User: The repressor YvoA offers a helical surface where greasy side chains lie among charged and polar ones. How can a nanobody cover the first kind while satisfying the second?

Target: MEWKLDDSRPIWPQLKEQLIIAIVAGRFQMGGSFPTVRELAEDAGVNRNTMQRALSELEHDGFVITNRTAGRTVTTDEGLVARMKEQIAMQNIEKFIREMEAIGYGADDIVKMIQERGVEKK

Starting nanobody: EVQLVESGGGVVQPGGSLRLSCAASGFTFYYNDHAWYRQAAGIERELIASIKFPGRTDYVDSVKGRFTISRDNSENTMYLQMNSLRAEDTGLYYCARGDYFSGEYDYWGQGTLVTVSS

The two are predicted to dock like this:
Amino acid sequence: MEWKLDDSRPIWPQLKEQLIIAIVAGRFQMGGSFPTVRELAEDAGVNRNTMQRALSELEHDGFVITNRTAGRTVTTDEGLVARMKEQIAMQNIEKFIREMEAIGYGADDIVKMIQERGVEKK
Amino acid sequence: EVQLVESGGGVVQPGGSLRLSCAASGFTFYYNDHAWYRQAAGIERELIASIKFPGRTDYVDSVKGRFTISRDNSENTMYLQMNSLRAEDTGLYYCARGDYFSGEYDYWGQGTLVTVSS
């Protein structure tokens, strides 16, 4: 994984966020093998306890499942993944709108600017 | 704009029940983490109940079995059912909205007062 960690903020929530984004983006196959705490901690250059904290949260919320014989696997709950993807999208939209309003743009202006940028994929 | 408005507080005798409501506007409860906090006089706010993505509820030990957090997504309203109330439950009750990734609560209501006294 390509991590973006900011040492001025707590590390474990950033690990949790980036792992969830990787899961919803399909970087780990649903139902497939998920890396170990050791592998993830080494890859991210972080303390194992910090990575363990992030993984415990993912497991508690159902994104990763621990199996006695297969280690950790990515959830097969397509509904859970879809809901998290929508939540991430709505949070980004809300943040973007708030930031634009803070510098003086109204809702109509923001919509016009998005349309002029041409965000549609070709 | 995000707003949270609590209601349902009042005066009740020990052993009684109250149901608090938190009406939300500007967002959808389903996609956010929510909690009830209470503040007794001279004490910092304490988390008493939460409902978090994907629907997990948690309670502080002092209210387990007596309080129930729930939400009605069609009404965009969160509830706290409080049973077997005790004098130590007296306080100002706040609902809060939080961000799943940070684990912090960033929007707060004005609070509703609950007084448990004979």
């Amino acid at each position: 994984m390509e991590w973006k960690l900011d040492d001025s903020r707590p590390i474990w929530p950033q690990l949790k966020e980036q792992l969830i984004i990787a899961i919803v983006a399909g970087r780990f196959q649903m139902g497939g093998s998920f890396p170990t705490v050791r592998e993830l901690a080494e890859d991210a250059g972080v303390n194992r306890n910090t990575m363990q904290r992030a993984l415990s949260e993912l497991e508690h919320d159902g994104f990763v499942i621990t199996n006695r014989t297969a280690g950790r696997t990515v959830t097969t709950d397509e509904g859970l993944v879809a809901r998290m993807k929508e939540q991430i999208a709505m949070q980004n939209i809300e943040k973007f709108i708030r930031e634009m309003e803070a510098i003086g743009y109204g809702a109509d202006d923001i919509v016009k600017m998005i349309q002029e940028r041409g965000v549609e994929k070709k | 704009e995000v707003q949270l408005v609590e209601s349902g507080g009042g005066v009740v005798q020990p052993g009684g029940s109250l149901r608090l409501s938190c009406a939300a506007s500007g967002f959808t409860f389903y996609y956010n983490d929510h909690a009830w906090y209470r503040q007794a006089a001279g004490i910092e706010r304490e988390l008493i109940a939460s409902i978090k993505f994907p629907g997990r509820t948690d309670y502080v030990d002092s209210v387990k079995g007596r309080f129930t957090i729930s939400r009605d997504n069609s009404e965009n309203t969160m509830y706290l059912q409080m049973n077997s109330l005790r004098a130590e439950d007296t306080g100002l009750y706040y609902c809060a909205r939080g961000d799943y990734f940070s684990g912090e609560y960033d929007y707060w209501g004005q609070g509703t007062l609950v007084t448990v006294s004979s």

Advisor: It starts with F53, Y100 and F101 against hydrophobic target residues such as I20, L80 and M84, while its R56 and R97 pair with the target's D61 and E94. Numbering is sequential along each chain, not by an antibody scheme. All structures and outcomes here are computed, not measured, and real binding may differ.

User: Is K52->R an upgrade over the starting design?

Advisor: Yes, it's a predicted upgrade. Neither side chain at this CDR2 position holds a steady target contact, so the contacts don't explain the gain. This variant becomes the template, the best design so far, on which the next mutation is made.

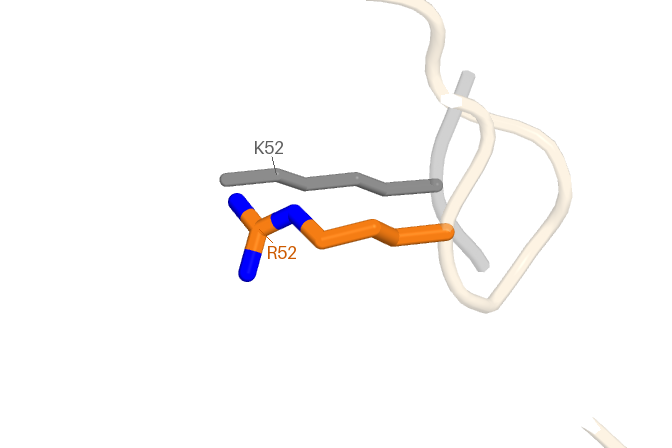
K52->R, with the old side chain gray and the new one orange; target residues, blue in other close-ups, are too distant to draw. The close-ups each come from a single predicted structure, whose polar contacts are dashed; the discussion ignores those that don't recur across predictions.

User: Does R56->F make the binder stick better?

Advisor: No, predicted binding is far worse. In CDR2, R56 rests against and hydrogen-bonds to target H60, and forms a salt bridge with D61. Phenylalanine has no charge or hydrogen-bond donor, which probably accounts for the loss, though the variant cannot be placed reliably.

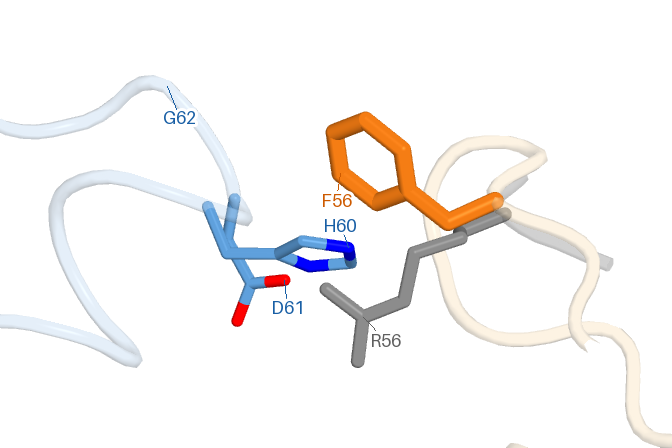
R56->F beside target H60, D61 and G62.

User: Suppose Y31->F were present. Would this be a poorer binder?

Advisor: Yes, a poorer one is expected. Y31 in CDR1 lies against target E86, Q87 and M90, and makes a backbone hydrogen bond to Q91. Only the hydroxyl is removed, but without a dependable pose for the variant, the cause is uncertain.

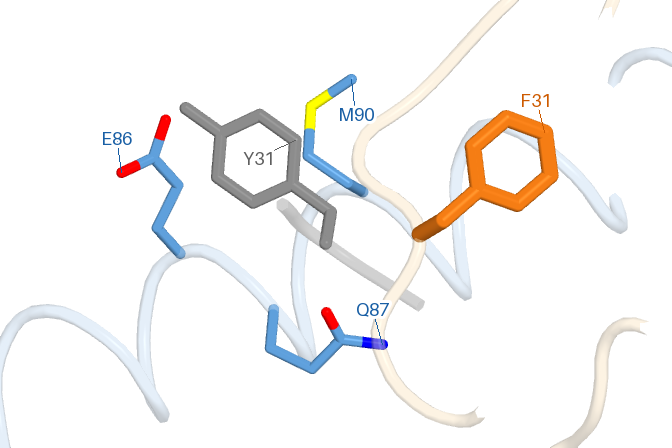
Y31->F with target E86, Q87 and M90.

User: F53->M would impair recognition of the target. True?

Advisor: True, modelled recognition suffers. F53 in CDR2 nestles among target F63, L80, R83, M84 and Q87. Flexible methionine may fill that space less well than a flat ring, although its own placement is unresolved.

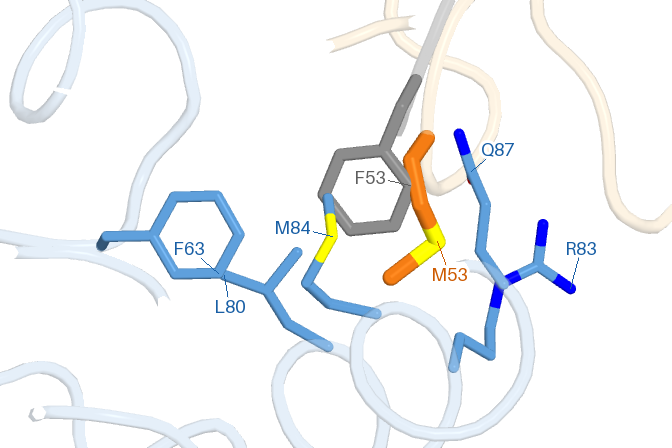
F53->M among target F63, L80, R83, M84 and Q87.

User: Relative to the template, is R56->T tighter or looser?

Advisor: Looser, by prediction. Threonine still touches target H60 but gives up the hydrogen bond to it and the salt bridge with D61. Binder Y31 gains a backbone hydrogen bond to target Q87, which apparently cannot replace arginine's reach and charge.

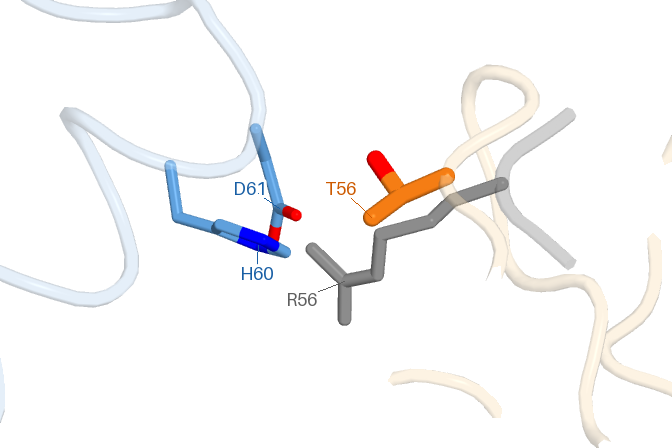
R56->T beside target H60 and D61.

User: Can the D33->K variant out-bind the template?

Advisor: No, it is predicted to fall short. D33 in CDR1 only grazes target Q87, and lysine finds no stable partner. Binder R52 gains a salt bridge to target D61, but Y31 loses its packing against target E86, and R97 its pairing with target E94. The charge reversal seems to act indirectly, by unsettling neighbours.

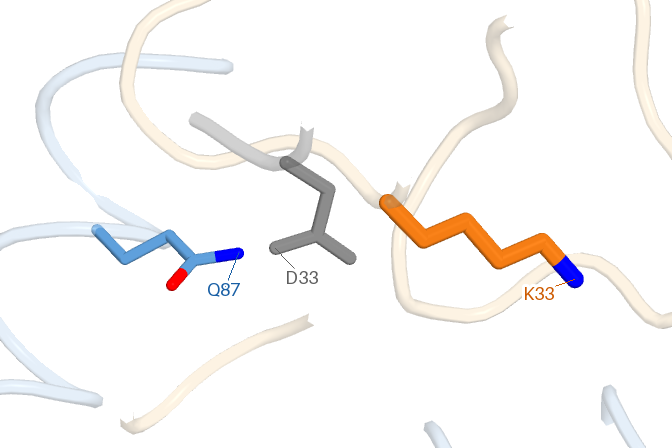
D33->K near target Q87.

User: Is Y30->H an upgrade over the template?

Advisor: No, it's computed to be a sideways move. Y30 in CDR1 leans on target R83, whereas histidine just brushes Q87. That packing seems to contribute little, and the template keeps tyrosine.

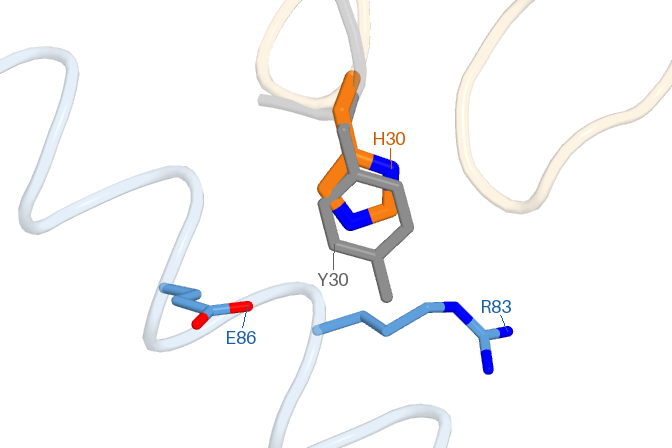
Y30->H with target R83 and E86.

User: Does Y31->T improve the binder's grip?

Advisor: No, it worsens predicted binding. Threonine still meets target E86 and Q87, but loses M90 and the backbone hydrogen bond to Q91. Although binder Y30 picks up contact with E86, the small side chain probably covers too little of this helix.

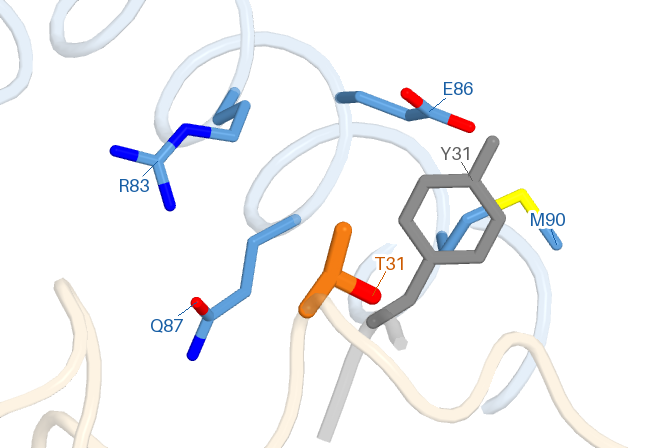
Y31->T with target R83, E86, Q87 and M90.

User: Suppose the binder carried R97->H. Would it bind more poorly?

Advisor: Yes, that is the prediction. R97 in CDR3 forms a salt bridge with target E94, despite the like charge of target R98 nearby. Histidine, shorter and mostly neutral, makes no lasting contact, so the missing ion pair is a likely cause. Binder Y31 also trades packing against target E86 for a backbone hydrogen bond to Q87.

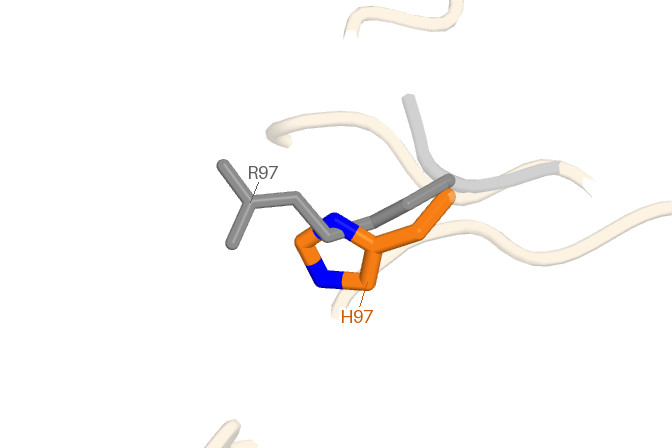
R97->H, with the old binder laid onto the new pose and no target residue close enough to draw.

User: F53->W would impair recognition. True?

Advisor: True, recognition is expected to weaken. No trustworthy pose shows how tryptophan would meet the target patch around L80 and M84, but it may be too bulky. Since methionine also loses, phenylalanine's shape seems to matter beyond its hydrophobicity.

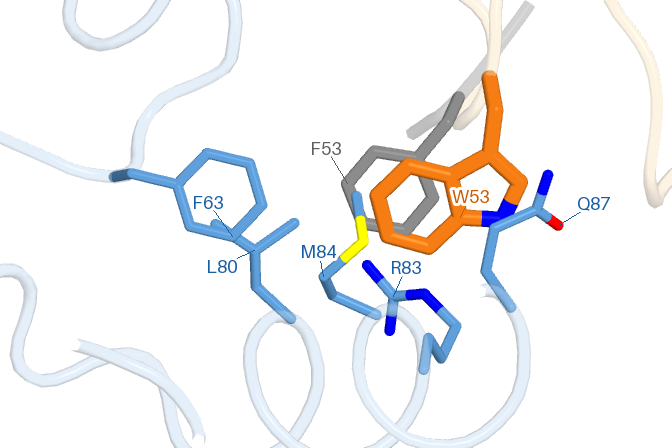
F53->W among target F63, L80, R83, M84 and Q87.

User: Is P54->M a tighter or a looser binder than the template?

Advisor: Looser, as modelled. Methionine keeps this CDR2 proline's contacts with target D61 and L80, but the adjacent binder F53 comes away from target F63 and L80. That loss may outweigh two gains: a salt bridge from binder R52 to D61, and contact between binder F101 and target Q91.

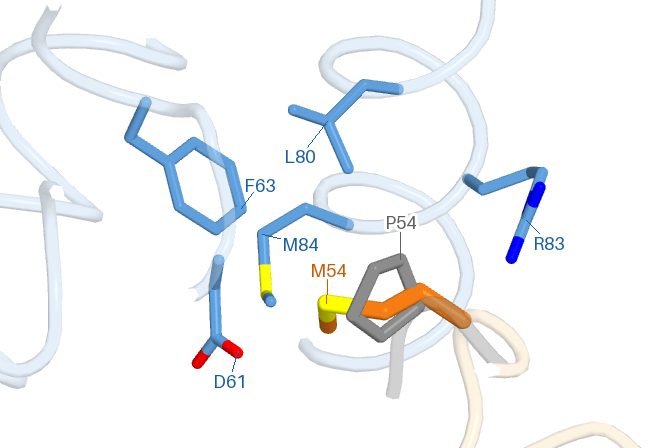
P54->M with target D61, F63, L80, R83 and M84.

User: Can S102->T out-bind the template?

Advisor: Yes, it is predicted to. S102 in CDR3 has no consistent target contact, and threonine only skims target P13. Its extra methyl group might steady the loop, but so faint a contact explains little. T102 joins R52 in the template.

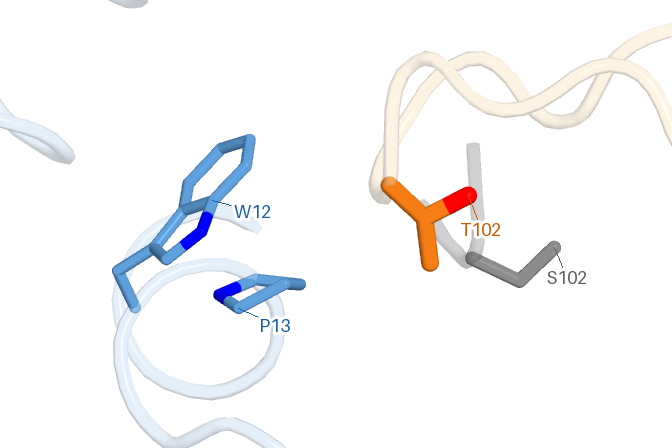
S102->T near target W12 and P13.

User: Is N32->L an upgrade over this template?

Advisor: No, it's a predicted downgrade. N32 in CDR1 hydrogen-bonds to target Q91, while leucine, which has no polar group, settles against Q87. Binder Y31 also loses its hold on target E86 and M90. A new hydrogen bond from binder Y107 to target R98 appears insufficient to offset the disturbed loop.

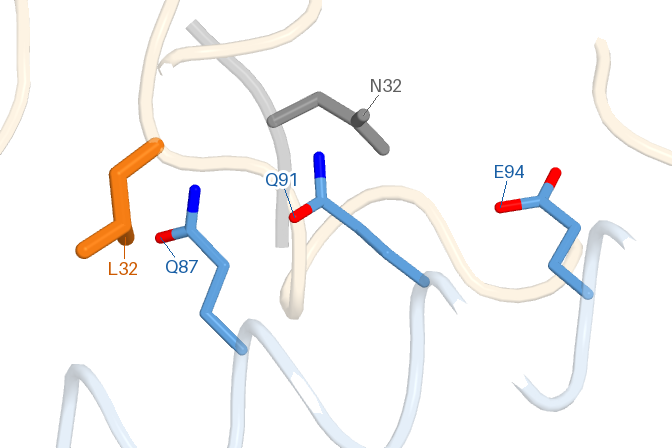
N32->L with target Q87, Q91 and E94.

User: With T102 in place, does Y31->F make the binder stick better?

Advisor: No, computed binding is far worse. In this template, Y31 hydrogen-bonds to target E86, which phenylalanine's ring cannot do. The ring still lies against E86 and M90 and adds Q87, but the backbone hydrogen bond moves from target Q91 to Q87, and binder N32 loses Q91 too. Both tests of this mutation suggest that the hydroxyl matters, perhaps by positioning the loop.

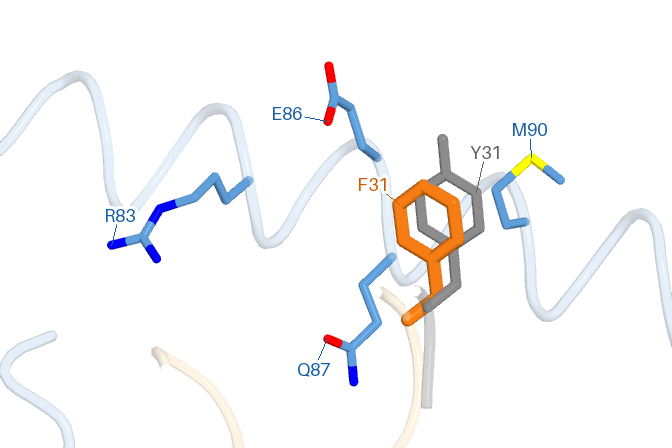
Y31->F with target R83, E86, Q87 and M90.

User: Suppose Y30->L were present. Would the binder be poorer?

Advisor: No, it is expected to be about as good as before. Y30's packing and backbone hydrogen bond with target R83 give way to a glancing contact with Q87. Binder Y31 gains packing against Q87, while N32 loses its bond to target Q91. Position 30 again looks tolerant, and the template stays unchanged.

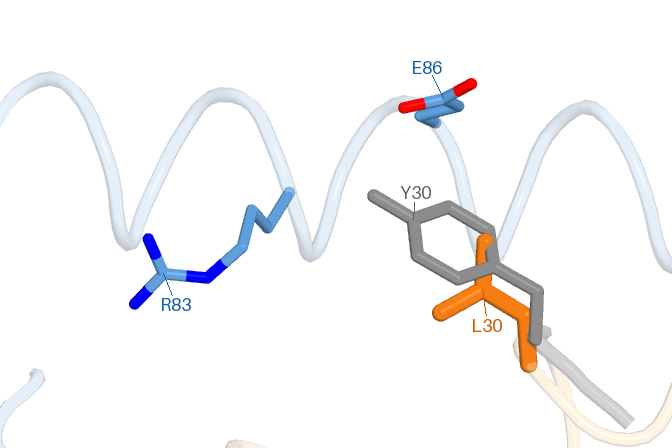
Y30->L with target R83 and E86.

User: P54->W would impair recognition. True?

Advisor: Not true; predicted recognition improves, and the mutation is kept. Proline touches only target L80 in this template, whereas tryptophan spans D61, L80 and M84. Given methionine's loss on the earlier template, a broad, rigid ring may be what helps. CDR1 shifts as well: binder Y30 takes over packing and hydrogen bonding with target E86 from Y31, whose backbone bond moves from target Q91 to Q87.

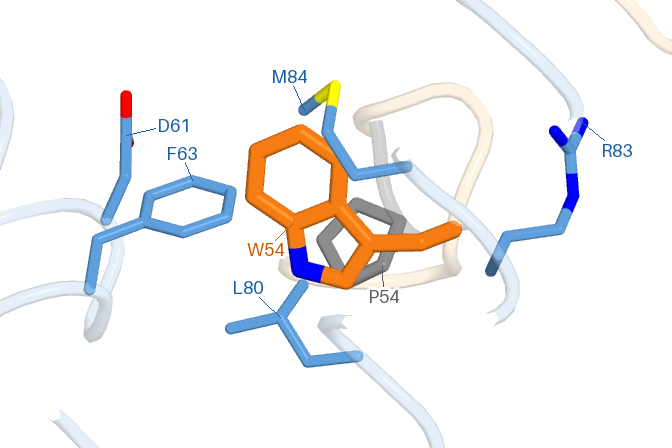
P54->W with target D61, F63, L80, R83 and M84.

User: Which design ranks highest overall?

Advisor: K52->R/P54->W/S102->T, which is predicted to bind far better than the start, with moderate confidence in its modelled interface.

Its sequence: EVQLVESGGGVVQPGGSLRLSCAASGFTFYYNDHAWYRQAAGIERELIASIRFWGRTDYVDSVKGRFTISRDNSENTMYLQMNSLRAEDTGLYYCARGDYFTGEYDYWGQGTLVTVSS

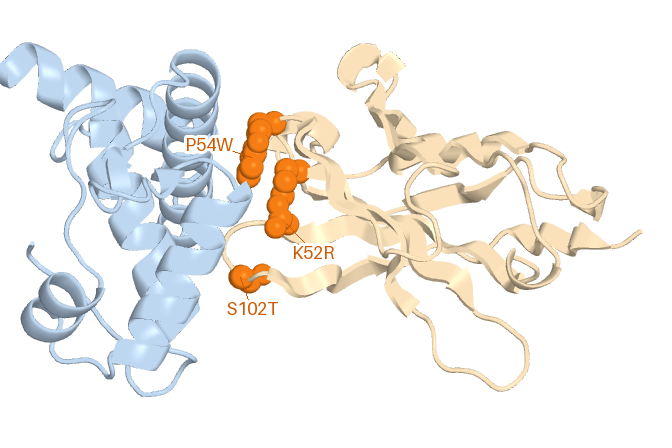
The final complex, with the target pale blue, the binder pale orange and the side chains from K52->R/P54->W/S102->T as orange spheres.

User: What does this target want from a binder?

Advisor: The predictions favor an aromatic core around target M84, with phenylalanine at binder position 53 and tryptophan at 54. Binder Y100 and F101 extend that core toward target I20 and I88, though no variant tests them.

Around the core, they favor polar side chains: tyrosine at 31, asparagine at 32, aspartate at 33, threonine at 102, and arginine at 52, 56 and 97. The exact pairings are less certain than these preferences. In the final complex, binder R52 holds the salt bridge to target D61, binder R56 and D58 hydrogen-bond to target H60, and the earlier bonds from N32 and R97 are not seen.

Position 30 accepts histidine or leucine at little predicted cost. The predictions disfavor removing Y31's hydroxyl or ring, swapping F53 for methionine or tropylene-sized bulk such as tryptophan, placing methionine at 54 or leucine at 32, reversing the charge at 33, and giving up the long, positive side chains at 56 and 97.